# Side-chain choices in a nanobody against a YlxR family protein

Target, a YlxR family protein from Atribacterota: MARKIPIRTCIGCRERKEKKALIRLVKGEEGIEIDPTGKKAGRGFYLCPRRECIDKLNLKNLSHALRAEVREEELKKLKEVLGSYVESQEKEVNNV

Starting binder, a 120-residue nanobody (VHH): QVQLVESGGGLVQAGGSLRLSCAASGFTASNTNMAWFRRAPGKEREFVAYIIGRPGYTVYTDSVKGRFTISRDHAKNTVSLQMNSLRPEDTAVYYCAKFGFVRSELRQYWGQGTRVTVSA

A model of the two together, with the target as the first chain:
């Protein structure tokens, strides 16, 4: 029995939003991956596609959300990728 | 205006290779988030691969990891999907997509699709 409009909490701002309005991230074998469809297996967390929510990511909240150790290199790379992700999408979509 | 045109599909034997290409117009593909999705007969469209940002962070669905490679070519303004070690389960119409969030809402633009058939 599935819900029609699933709600999730952004790890950054702690606000509840529709799942489709959030970025899902999941810990894979090779590190934390962005999951654009929400269908990748594994424990994940959700984040608003906004710089201020990206900036609130830290080792503590990531480790807690994933129930796994997260290294500083992973956090740094993740913030860089997420920053590029939201910047590219906002600018390119607005030009359409 | 945004346009995406896929090419390179066809019939191939299991174990073979194909390279799909997506010609982009109306935007610069190397500066955007691009993806390949596929739809098998009677099934919903599923994610295959995407490439994000500049220089490019890639993610693949588990069933294609190690076999498929997504790439962008700035000079040709294209996105490609190299598909190796093809299996009958890869049979689908493959779609190129441009995607992202605008004011916290997901927007997607799709091509017409290119058919890939993998025979046993």

The site combined a helical face around target V81, Y85 and S88, a strand and loop spanning E33 to T37, and a patch formed by K20 to I23 and P49. Numbering is sequential along each chain and follows no antibody scheme. All structures and binding outcomes were computed, with nothing measured at the bench. Each trial made one change to the incumbent, the best design up to that point.

## CDR3 and the target patch around K20

Trial 1 was F101->R, and the variant looked like a worse binder than the incumbent in the prediction. The phenylalanine had nestled among target A21, L22, I23, P49 and Y85, with a backbone hydrogen bond to Q89. With arginine, the binder could not be placed reliably. A long, charged side chain plausibly suited this largely nonpolar pocket poorly.

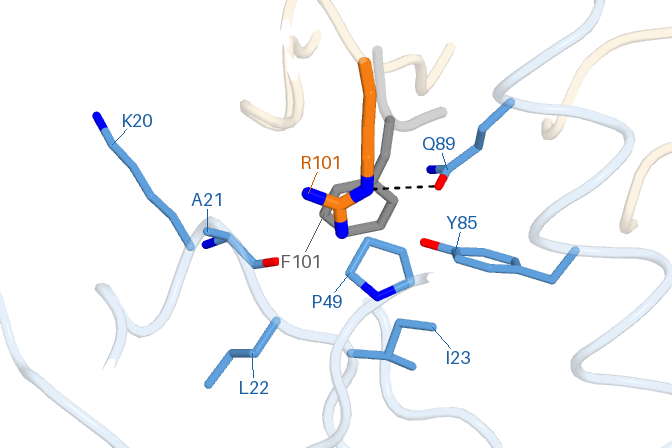
F101->R near target I23, P49 and Y85, with the old side chain gray, the new one orange and target residues blue. Each close-up shows one of several predicted models, with close polar atoms joined by dashes; the text follows the consensus of the predictions, so the two can differ.

Trial 2 set F101->H against the incumbent, and the predicted advantage went to the variant. Histidine kept the same packing partners and, although the backbone bond to target Q89 went, added hydrogen bonds to target Y85 and the backbone of K20 and L22. Its ring apparently filled the pocket while satisfying polar groups along the edge. H101 was carried forward.

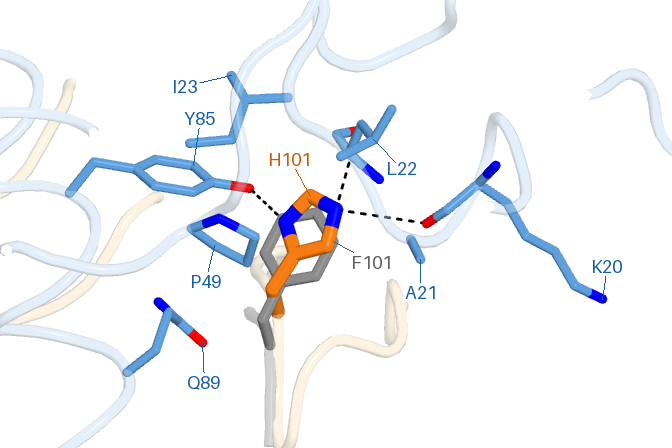
F101->H among target K20, L22, P49 and Y85.

With E105->D in trial 3, predicted binding deteriorated sharply. The glutamate had only grazed target K20, yet the variant yielded no trustworthy pose. Aspartate carries the same charge on a shorter arm, so reach toward the lysine may have mattered, though so faint a contact hardly explained the size of the loss.

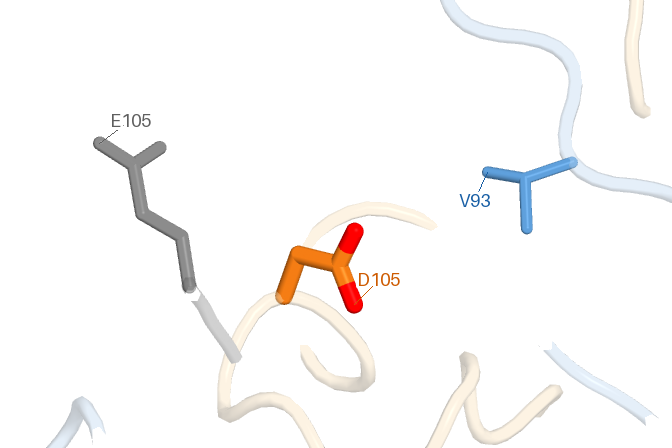
E105->D laid onto the earlier design's pose, with target V93.

## Around the rim of the interface

Trial 4, Y57->L in CDR2, was predicted to disfavor complex formation. Both side chains rested against target V81, and binder D62 even moved away from the like-charged target E29. The broader aromatic ring may have covered the helix better, but the contacts did not account for the result.

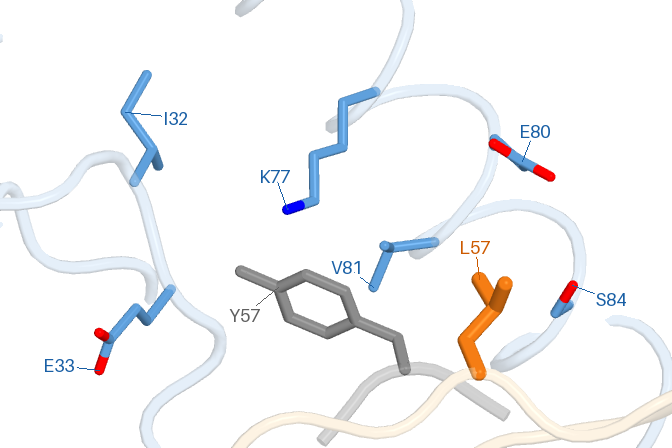
Y57->L beside target K77, E80, V81 and S84.

Trial 5 entered S104->G in CDR3, with essentially no change from the incumbent in computed binding. Serine had brushed target A21 and P49, and glycine just as lightly brushed K20 and A21. The hydroxyl seemed to contribute little, and the incumbent kept S104.

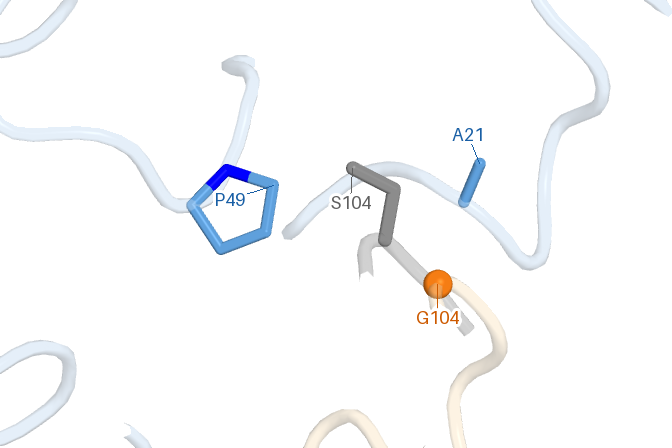
S104->G near target A21 and P49.

The F27->H variant of trial 6 looked like neither a better nor a worse binder in the model. This CDR1 position lost its marginal contact with target E92. Elsewhere, binder S30 gained a hydrogen bond to E92, and binder T32 and I52 settled against target S88 and I34, respectively. Losing the salt bridge from binder E44 to target K39 may have offset those gains. F27 stayed.

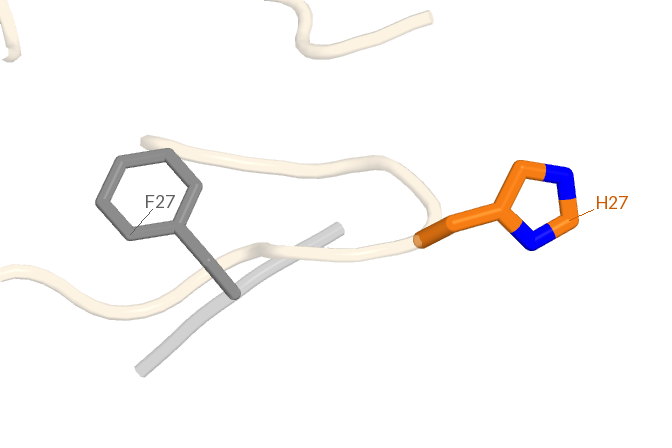
F27->H with the old binder laid onto the new pose and no target residue close enough to draw.

## CDR2 between the target strand and helix

Trial 7 compared R54->P with the incumbent, and modelled binding favored the variant. Either residue hydrogen-bonded to target S84 through its backbone, while a salt bridge from binder K65 to target E30 disappeared. The contacts therefore left the gain unexplained, although proline may have steadied a useful loop shape. P54 joined H101 in the incumbent.

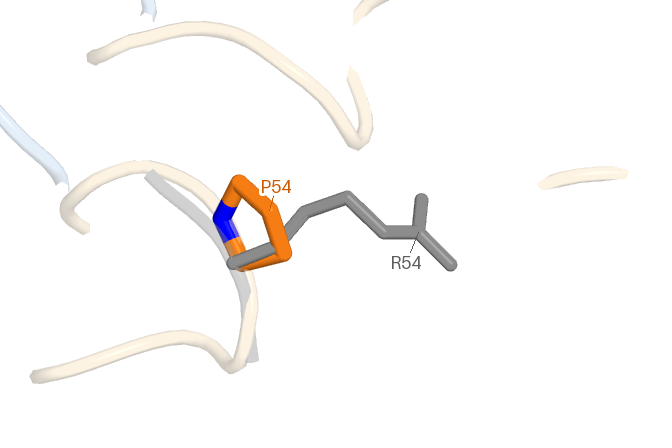
R54->P, with no target residue near enough to be shown.

For Y50->A in trial 8, binding was expected to deteriorate. The tyrosine had hydrogen-bonded to the backbone of target I34 and lain against I34 and P36. Alanine made no lasting contact, so the loss probably reflected removing both a polar anchor and a packing surface.

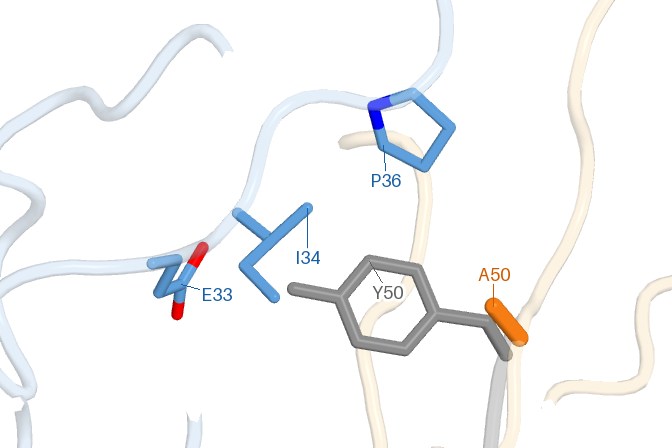
Y50->A opposite target E33, I34 and P36.

Trial 9, G53->Y, likely disfavored complex formation, according to the prediction. Glycine had only skimmed target S84 and S88, whereas tyrosine leaned on S88 and K91 and hydrogen-bonded to K91. The added contacts could not explain a loss. Perhaps the loop needed glycine's small size or backbone freedom here.

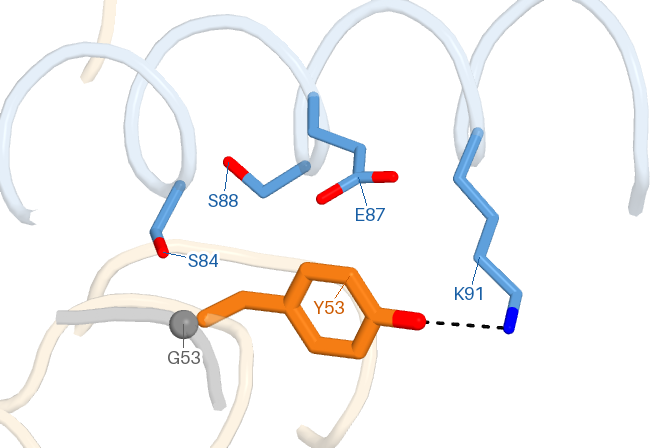
G53->Y beside target S84, E87, S88 and K91.

## The surface around target P36

Trial 10 brought in Q108->F in CDR3, a large predicted improvement on the incumbent. Glutamine had scarcely reached target P36, while phenylalanine sat against it. Aromatic faces pair well with proline rings, and burying that nonpolar surface was a likely source of the gain. F108 was kept alongside P54 and H101.

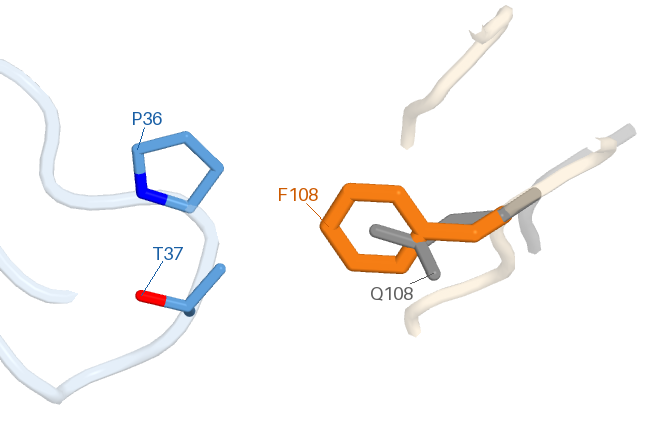
Q108->F next to target P36 and T37.

In trial 11, the F108->S variant looked like a far worse binder than the incumbent in the model. The packing against target P36 vanished, and serine held no stable contact of its own. Together with the glutamine result, this suggested that the position called for a sizeable nonpolar surface.

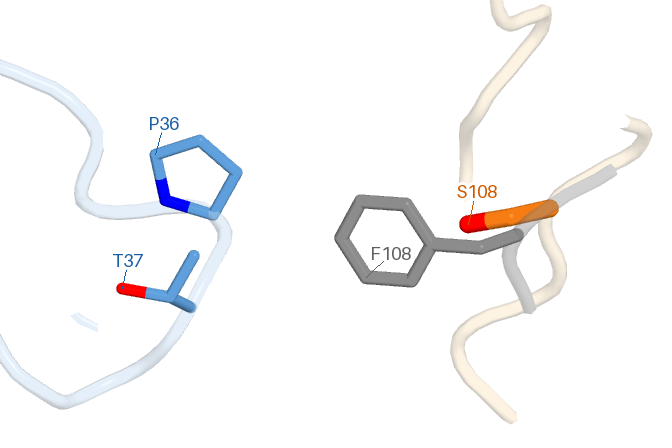
F108->S next to target P36 and T37.

Trial 12 matched F99->T against the incumbent, which held a large predicted advantage. This CDR3 phenylalanine had spanned target P36 and Y85, and threonine engaged neither consistently. Binder Y50 also lost its hydrogen bond to target I34, and binder E105 its packing against target K20. New contacts, including binder F47 with target P36 and binder Y50 with target Y85, evidently could not replace a ring linking loop and helix.

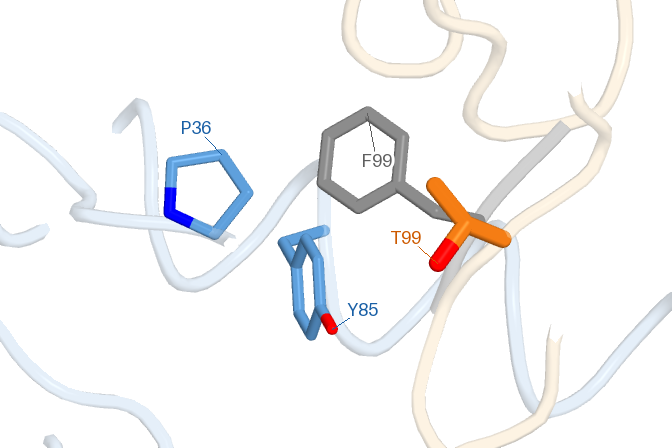
F99->T with target P36 and Y85.

For Y50->V in trial 13, computed binding deteriorated. Valine lost the hydrogen bond and packing with target I34 and only grazed P36. Binder F47 and I52 picked up target P36 and I34, and binder D62 formed a salt bridge with target K40, while binder H101 lost its packing against target L22. Like alanine, valine presumably lacked the reach and hydroxyl that this spot favored.

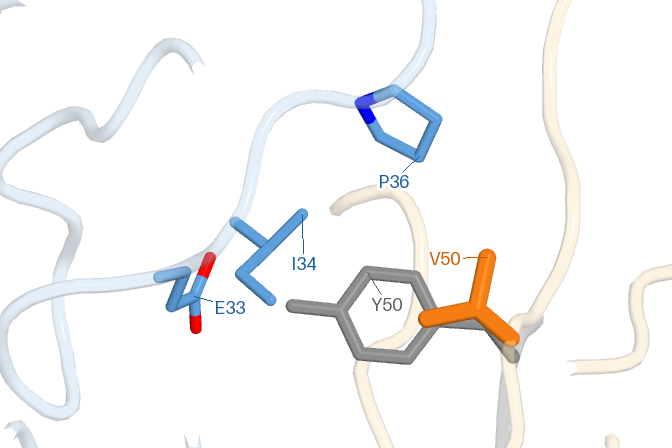
Y50->V opposite target E33, I34 and P36.

## Loop positions facing the target helix and E33

Trial 14, G100->V in CDR3, was predicted to disfavor the complex. Glycine had lightly touched target Y85 and Q89. Valine pressed against Q89 and binder L106 gained contact with target P36, but neighboring binder H101 lost its hydrogen bond to the target K20 backbone. The branched side chain may have nudged the histidine out of its preferred position.

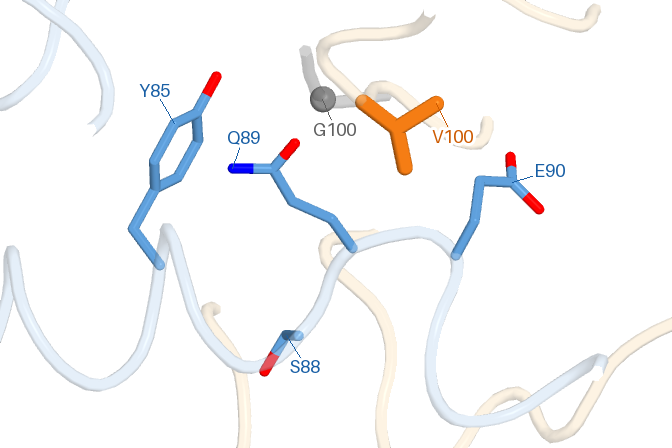
G100->V near target Y85, S88, Q89 and E90.

Trial 15 introduced V59->E in CDR2 and registered about the same predicted binding as the incumbent. Glutamate preserved valine's packing against target E33 while bringing two negative charges together, and binder F47 gained contact with target P36. Any repulsion seemed mild or compensated, and V59 remained.

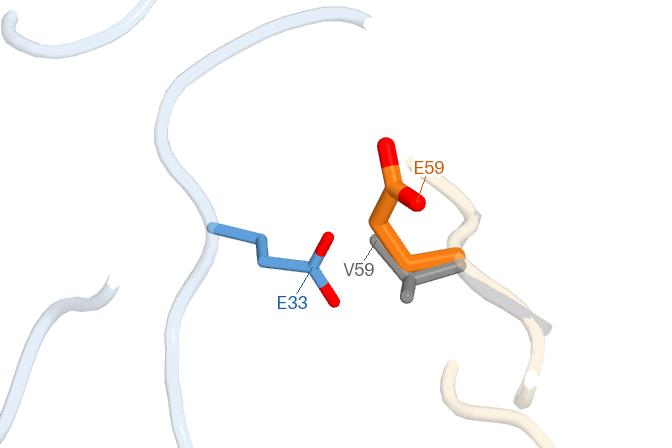
V59->E beside target E33.

The V59->K variant in trial 16 looked neither better nor worse in modelled binding. Lysine also lay against target E33, without forming a salt bridge. Since neither charge shifted the outcome, this position appeared fairly indifferent to electrostatics. The incumbent again kept valine.

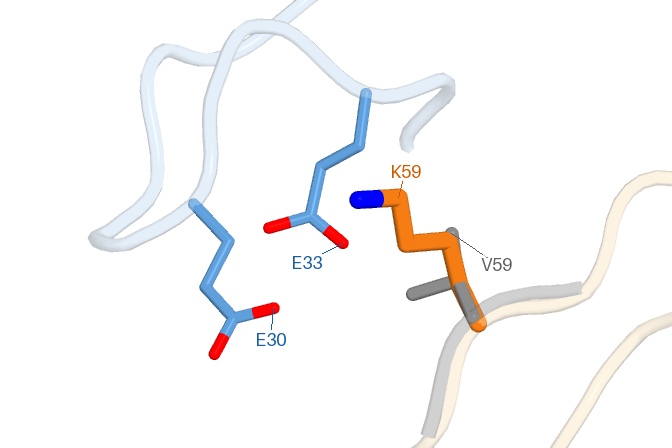
V59->K near target E30 and E33.

Trial 17 put P55->G against the incumbent, and the predicted advantage went to the variant. Proline had hardly met target S84, whereas glycine made a backbone hydrogen bond to it, as did binder I52. Binder P54 gave up its own bond to S84 and gained packing against target E87. Binder N31 traded a backbone bond to target S88 for contact with K91, and binder H101 lost its packing against target L22. Glycine's flexibility probably let CDR2 resettle along the helix, and G55 was retained.

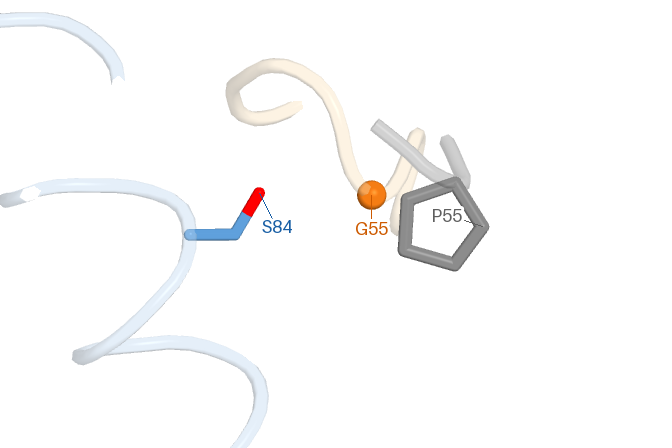
P55->G beside target S84.

## The interface as a whole

The best design was R54->P + P55->G + F101->H + Q108->F. It was predicted to bind far better than the start, with a confidently modelled interface.

Its sequence: QVQLVESGGGLVQAGGSLRLSCAASGFTASNTNMAWFRRAPGKEREFVAYIIGPGGYTVYTDSVKGRFTISRDHAKNTVSLQMNSLRPEDTAVYYCAKFGHVRSELRFYWGQGTRVTVSA

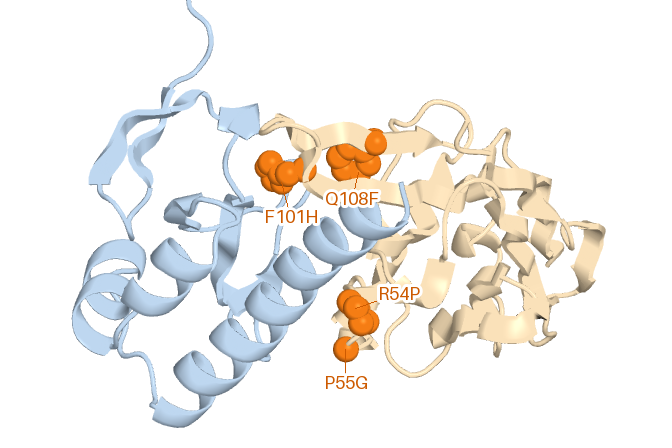
The whole final complex, with the target pale blue, the binder pale orange and side chains that differ from the start as orange spheres.

Against this target, the predictions favored aromatic rings around target P36: binder F108 against the proline, F99 bridging to target Y85, and Y50 also hydrogen-bonding to the target I34 backbone. At binder position 101 they preferred histidine, a ring able to both pack and hydrogen-bond. They also preferred tyrosine to leucine at 57 and glutamate to aspartate at 105, which in the final model formed a salt bridge with target K20. Along the helix, they favored glycine, proline and glycine at binder positions 53 to 55.

The changes to avoid, by these predictions, were shrinking the aromatics at binder 50, 57, 99 or 108, shortening E105, placing arginine at 101, and adding bulk at G53 or G100, even where it created contacts. Binder positions 27, 59 and 104 tolerated the alternatives tried but offered no predicted gain.